Nanobody designs against Acinetobacter DNA translocase FtsK

FtsK target sequence: MDILEEDYQKAVAVVRKCLSGSVSNLQRKLYWGYGRAASAIDRMQDEFIVSPMAASGRRDVYPEETHELWKKLQAAKAQAVPEGFVLIKDDTKTVVAIERMVEQQVEASGMDSRRLERLDGWKIIEAAVKAQEPAND

Starting nanobody, numbered sequentially along the chain: QVQLQESGGGLVQAGGSLRLSCAASGTSISIITPGWYRQAPGKEREFVATISRRGRTFYADSVKGRFTISRDNAKNTVYLQMNSLKPEDTAVYYCAVVDYRNFDKLYWGQGTQVTVSS

Co-folded model of the target and the binder:
């Protein structure tokens, strides 16, 4: 269930304004059905706008800096590969060097908790390696 | 109506591995967001891992790189592979799913004990 970009941006604005990752709040504020509201929140979790659901049932709304860093990492992944391909050397030294570079950049910038930046580095490495493997049926 | 049955807990030495399973009924895990949570003695229940509808995985910092969440839609089952276990991983582990009829509520399993000895 894909959400239209226009609708998604409306939902993000509501989440940021209300500081609430609640599907119910989104439904009320936008007069949306469950499916559209849930799809918006699901995408926001994938894009580091809202956290996974805590045991309490709440979702944190991440600072905008967290989402901006995620966007920078997605753009860097796109720039680092030829059109239609992902290129990295499949050796341990290269993977470790990339991870260290990401961690150093995060620390030098004074950005958010190490948790989020380390996760992004691992995701870049995993995506690049998996994209080079043949599809497995 | 939604039922969750955890299994795979037990006693293991530090450095060991366990695989937890959560069989769901009354809902489809391909449509909902399942996750794993844990509660150590004297602490509040905390998030461990979840897998989104799009298949993206999320982990608490304390388990990242050691734990892997996965799902098998044909068996309607979600898994937590726990490697390199530490004594601080000792807890009751709960499977949970988001209740899409009450959008901000989790349905909980009964929990399974994981004990990691030093």
């Amino acid at each position: 269930m894909d959400i239209l970009e226009e609708d998604y941006q409306k939902a993000v604005a509501v989440v940021r304004k209300c500081l609430s990752g609640s599907v119910s709040n989104l439904q009320r504020k936008l007069y949306w059905g469950y499916g559209r509201a849930a799809s918006a929140i699901d995408r926001m979790q994938d894009e580091f706008i809202v956290s996974p659901m805590a045991a309490s049932g709440r979702r944190d709304v991440y600072p905008e800096e967290t989402h901006e860093l995620w966007k920078k990492l997605q753009a860097a992944k796109a720039q680092a590969v030829p059109e239609g391909f992902v290129l990295i050397k499949d050796d341990t030294k290269t993977v470790v060097a990339i991870e260290r570079m990401v961690e150093q950049q995060v620390e030098a910038s004074g950005m958010d908790s190490r948790r989020l930046e380390r996760l992004d580095g691992w995701k870049i490495i995993e995506a690049a390696v998996k994209a080079q493997e043949p599809a497995n049926d | 109506q939604v039922q969750l049955q955890e299994s795979g807990g037990g006693l293991v030495q530090a450095g060991g591995s366990l695989r937890l399973s959560c069989a769901a009924s009354g809902t489809s895990i391909s449509i909902i967001t399942p996750g794993w949570y844990r509660q150590a003695p004297g602490k509040e229940r905390e998030f461990v891992a979840t897998i989104s509808r799009r298949g993206r995985t999320f982990y608490a910092d304390s388990v990242k790189g050691r734990f892997t969440i996965s799902r098998d839609n044909a068996k309607n089952t979600v898994y937590l592979q726990m490697n390199s276990l530490k004594p601080e991983d000792t807890a009751v582990y709960y499977c949970a799913v988001v209740d899409y009829r009450n959008f901000d509520k989790l349905y909980w399993g009964q929990g399974t004990q994981v004990t990691v000895s030093s």

All structures and binding outcomes here are predictions from modeled interfaces, not measurements.

The first design combined T50H and R54Y in CDR2 with Y100I in CDR3. T50 had rested on target P52, R54 on the like-charged target R43, and Y100 on target Y34. Scoring the set suggested far poorer binding than the starting nanobody's. No reliable pose emerged, so the loss could not be traced to any one substitution.

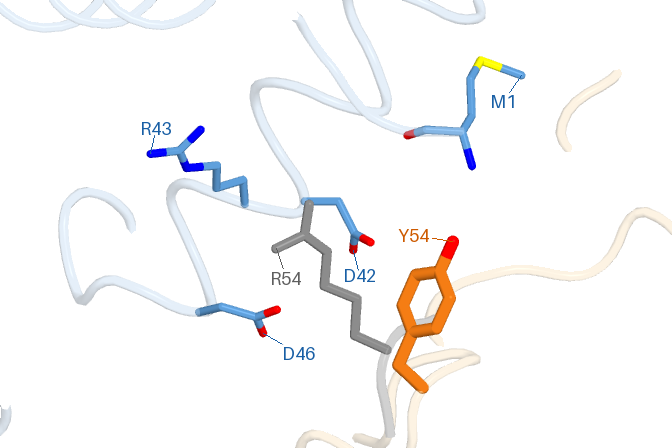
R54Y laid onto the earlier pose near target D42, R43 and D46, with the old side chain gray, the new one orange and target residues blue. Here and below, any dashes link polar atoms that lie close in one sampled model; the description keeps to bonds found in a majority of the models.

Y100R, F103Y and L106H changed CDR3, where Y100 had touched target Y34, F103 target V23, Q27 and Y34, and L106 target M53 and A55. With these in place, predicted engagement was far worse than for the running best. R100 traded packing for a backbone hydrogen bond to Y34, Y103 exchanged Q27 for A38, and H106 lost A55. Reduced nonpolar packing may have been the shared cost.

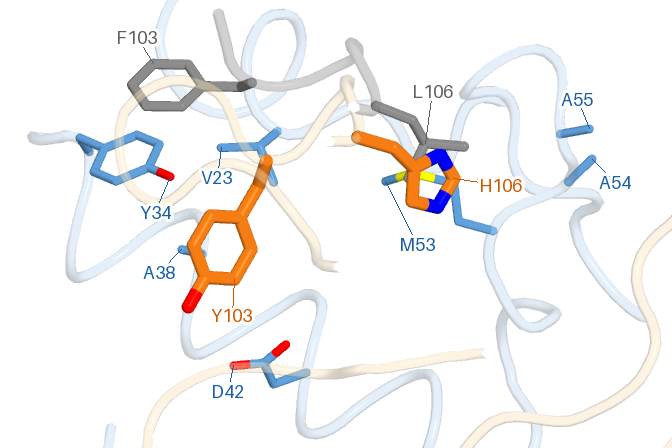
F103Y and L106H with target V23, Y34, A38, M53 and A55.

R53Q, R56T and L106F replaced residues lying against target D42, D46, and M53 and A55, respectively. The complex was predicted to form about as readily as before, and the running best stood. Q53 kept D42 and added a backbone hydrogen bond to it, T56 only grazed D46, and F106 retained both neighbors. Gains and losses may have canceled.

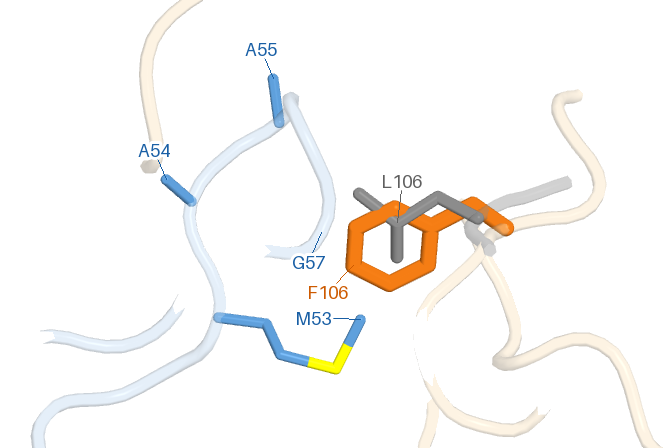
L106F with target M53, A54, A55 and G57.

L106F was then tried alone, replacing the leucine against target M53 and A55. Scoring it suggested poorer binding. Phenylalanine touched the same residues, so the contacts did not explain the loss, though a rigid ring may fit less well there. The CDR2 substitutions in the previous design had perhaps offset this cost.

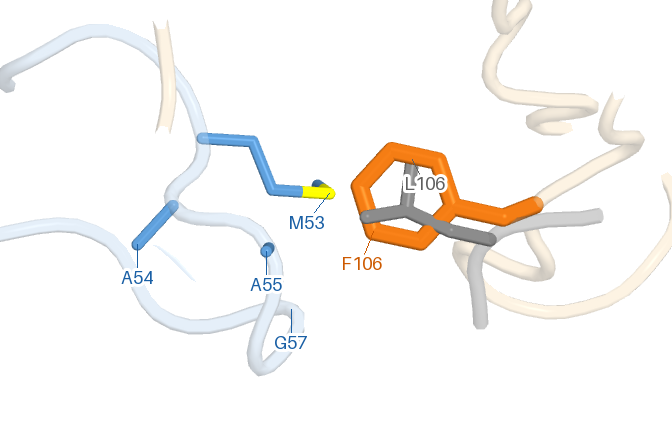
L106F alone, beside target M53 and A55.

T33S shortened a CDR1 residue that only brushed target D42. With it in place, the target was predicted to be engaged better, and this design became the running best. S33 also only brushed D42, leaving the gain unexplained, although losing a methyl group might have freed the hydroxyl to approach the carboxylate.

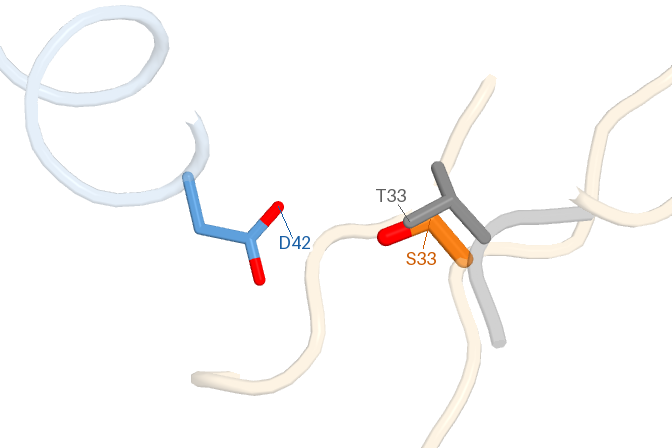
T33S near target D42.

F58N replaced a CDR2 ring that lay across target Q45, F48 and P52. The complex was predicted to form far less readily. N58 reached only P52, and binder R54 came away from target R43, although S33 gained a hydrogen bond to target D42. A small amide probably could not cover this largely nonpolar patch.

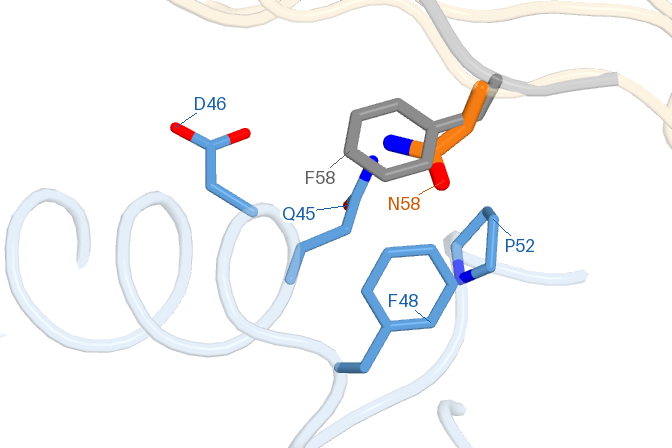
F58N with target Q45, F48 and P52.

R56I replaced a CDR2 arginine that had leaned on target D46 without a salt bridge. Scoring it suggested better binding, and it joined T33S in the running best. I56 still touched D46, while binder R54 stopped packing on target R43. A compact side chain may have supplied the same contact with less flexibility to give up.

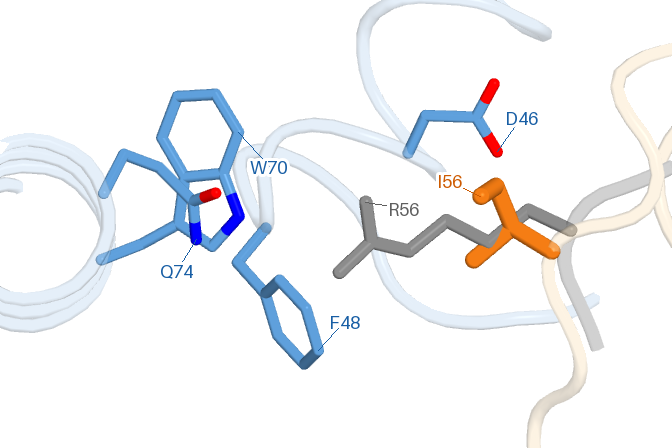
R56I with target D46, F48, W70 and Q74.

I31T altered a CDR1 residue with no stable target contact. With it in place, predicted engagement was about equal to that of the running best, and it was not kept. T31 also stayed clear of the target, which probably explained the indifference, though binder S33 gained a hydrogen bond to target D42.

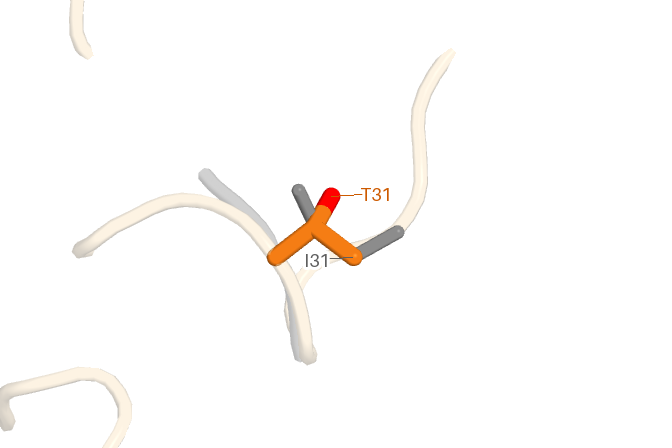
I31T, with no target residue close enough to draw.

D104I removed a CDR3 aspartate that hydrogen-bonded to target S22 and S24 and to the backbone of V23 and S24. The complex was predicted to form far less readily, and no dependable pose was found. The carboxylate probably anchored the loop at the start of the target helix, where hydroxyls and backbone amides offer hydrogen bonds that isoleucine's side chain cannot accept.

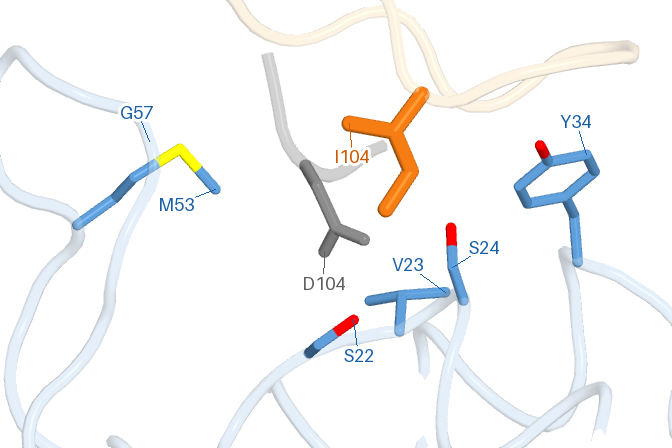
D104I laid onto the earlier pose near target S22, V23 and S24.

V98P, F103S and K105E came together in CDR3. V98 and K105 had grazed target M53, while F103 lay against target V23, Y34 and A38. Scoring the trio suggested better binding, and all three entered the running best. S103 kept V23 and Y34 and hydrogen-bonded to target Q27 and the S24 backbone. P98 skimmed Y34, and E105 had no lasting contact. Elsewhere, binder S33 and the R53 backbone bonded to target D42, while D104 lost its bond to the S24 backbone. The new polar contacts or a stiffer loop may have helped, but no substitution was isolated.

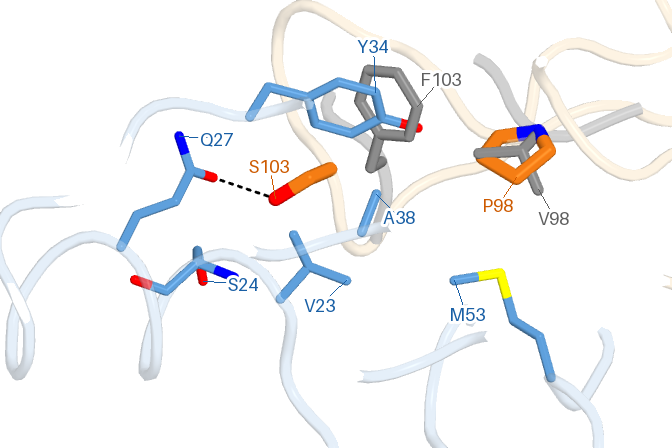
F103S and V98P with target V23, S24, Q27 and Y34.

S33N, S52A and I56L changed two serines hydrogen-bonded to target D42 and D46, respectively, and the isoleucine against D46. With these in place, predicted engagement was worse than for the running best. N33 and L56 preserved their contacts, but A52 hardly reached D46, and binder R53 and R54 lost their hold on target D42 and R43. The missing hydroxyl at 52 was one plausible cause.

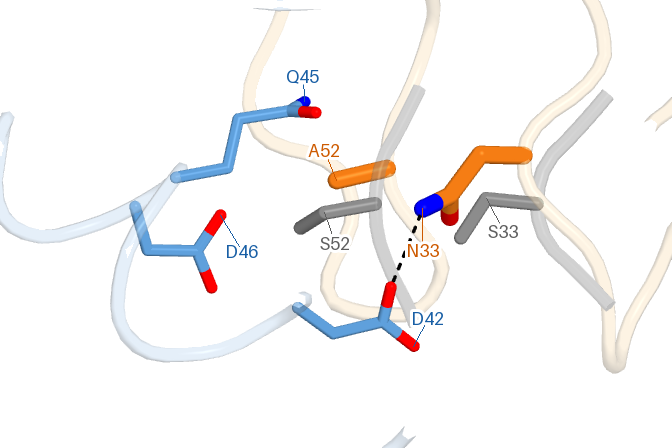
S52A and S33N with target D42, Q45 and D46.

S52N, F58H and S103P replaced the serine bonded to target D46, the ring over target Q45, F48 and P52, and the serine bonded to target Q27 and S24. The complex was predicted to form less readily. N52 still bonded to D46, and H58 bonded to Q45 and D46 but left F48 and P52. P103 lost both hydrogen bonds, and binder S33 lost its bond to target D42. The added polar contacts apparently did not repay these losses.

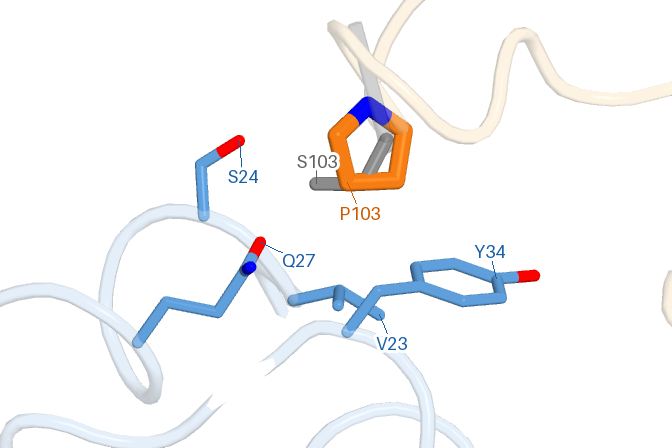
S103P with target V23, S24, Q27 and Y34.

I32Y enlarged a CDR1 residue at the fringe of target Y34. Scoring it suggested poorer binding. Y32 found no steady partner, although binder R53 gained a salt bridge to target D42. The contacts offered little explanation; the ring may have disturbed its own loop.

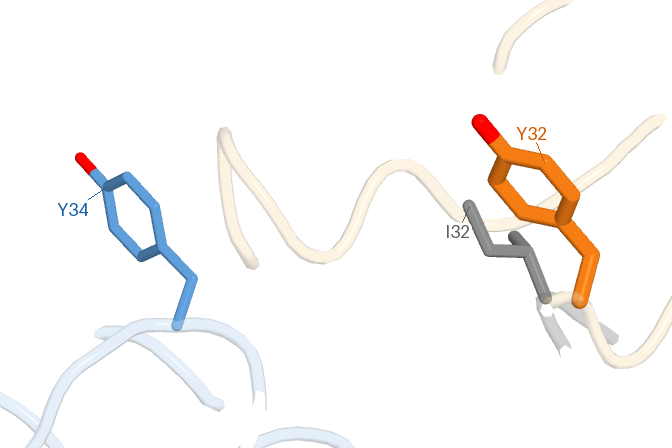
I32Y near target Y34.

D104R reversed the charge of the residue bonded to target S22, S24 and the V23 backbone. With it in place, predicted engagement was worse than for the running best. R104 lost those bonds and sat near target R58, while binder S103 lost target V23, Q27 and Y34. Charge repulsion probably compounded the loss of the anchor.

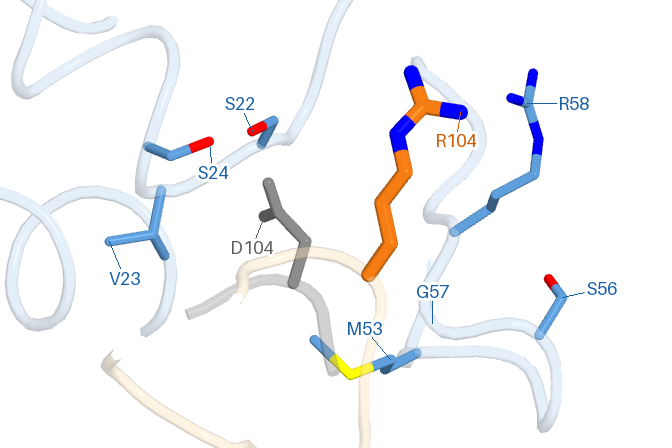
D104R with target S22, V23, S24 and R58.

I32F, D104G and L106H replaced residues that had grazed target Y34, bonded to target S22 through S24, and rested on target M53 and A55, respectively. The complex was predicted to form far less readily. F32 made no stable contact, and G104 merely brushed target S56 and G57. H106 kept its neighbors and added a hydrogen bond to the A55 backbone. Given the single substitutions at 104, losing the aspartate likely contributed.

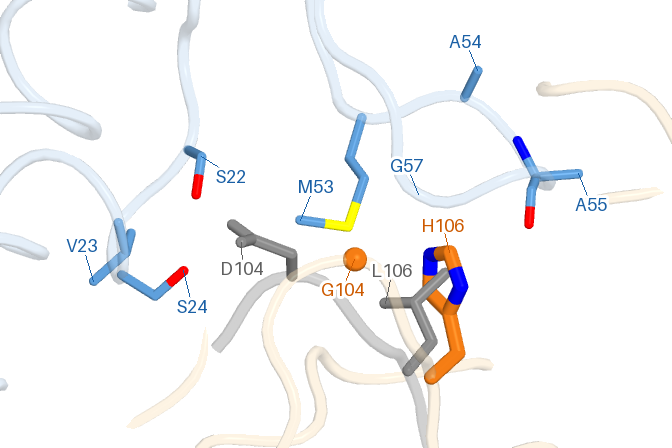
D104G and L106H with target S22, S24, M53, A55 and G57.

F58L, P98F and D104S changed the ring over target Q45, F48 and P52, the proline skimming target Y34, and the aspartate bonded to target S22 through S24. Scoring them suggested far poorer binding. No credible pose was obtained, so the effects could not be separated, though positions 58 and 104 had each proved sensitive alone.

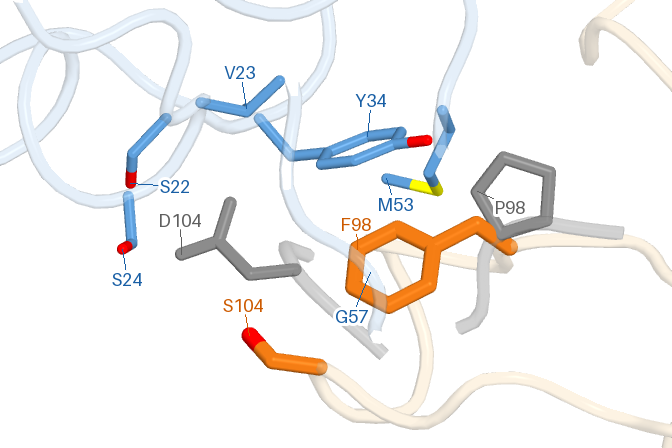
D104S and P98F laid onto the earlier pose near target S22, S24, Y34 and M53.

The overall best design carried T33S, R56I, V98P, F103S and K105E. It had a confidently modeled interface and was predicted to bind far better than the starting nanobody.

Final sequence: QVQLQESGGGLVQAGGSLRLSCAASGTSISIISPGWYRQAPGKEREFVATISRRGITFYADSVKGRFTISRDNAKNTVYLQMNSLKPEDTAVYYCAVPDYRNSDELYWGQGTQVTVSS

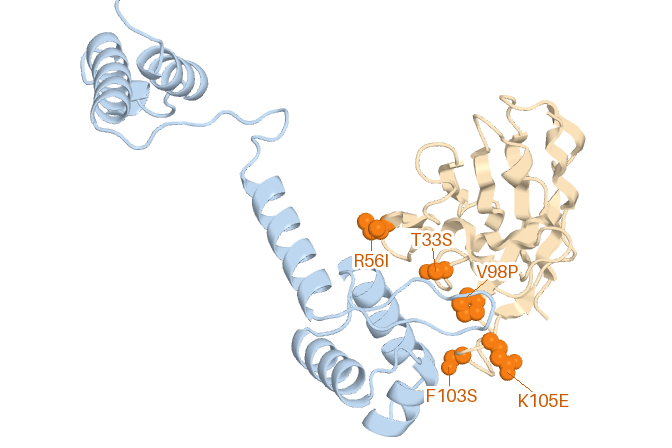
The final complex, with the target pale blue, the binder pale orange and side chains that differ from the start as orange spheres.

The predictions favored aspartate at binder position 104 to accept hydrogen bonds from target S22 through S24, and phenylalanine at 58 to cover target Q45, F48 and P52. Every design that replaced either fared worse. Along the target's acidic helix face, they favored serine at 33 facing D42 and isoleucine over arginine at 56 beside D46. Serines at 52, bonded to target D46, and at 103, bonded to target Q27 and S24, also featured, though neither was tested alone, and S103 arrived with P98 and E105. Binder Y100 rested on target Y34, while L106 and the unvaried framework residues Y37, R45, F47 and W108 held the target loop from P52 to A55. The predictions argued against hydrophobic or positive side chains at 104, a small polar one at 58, and aromatic rings at 32 or 106.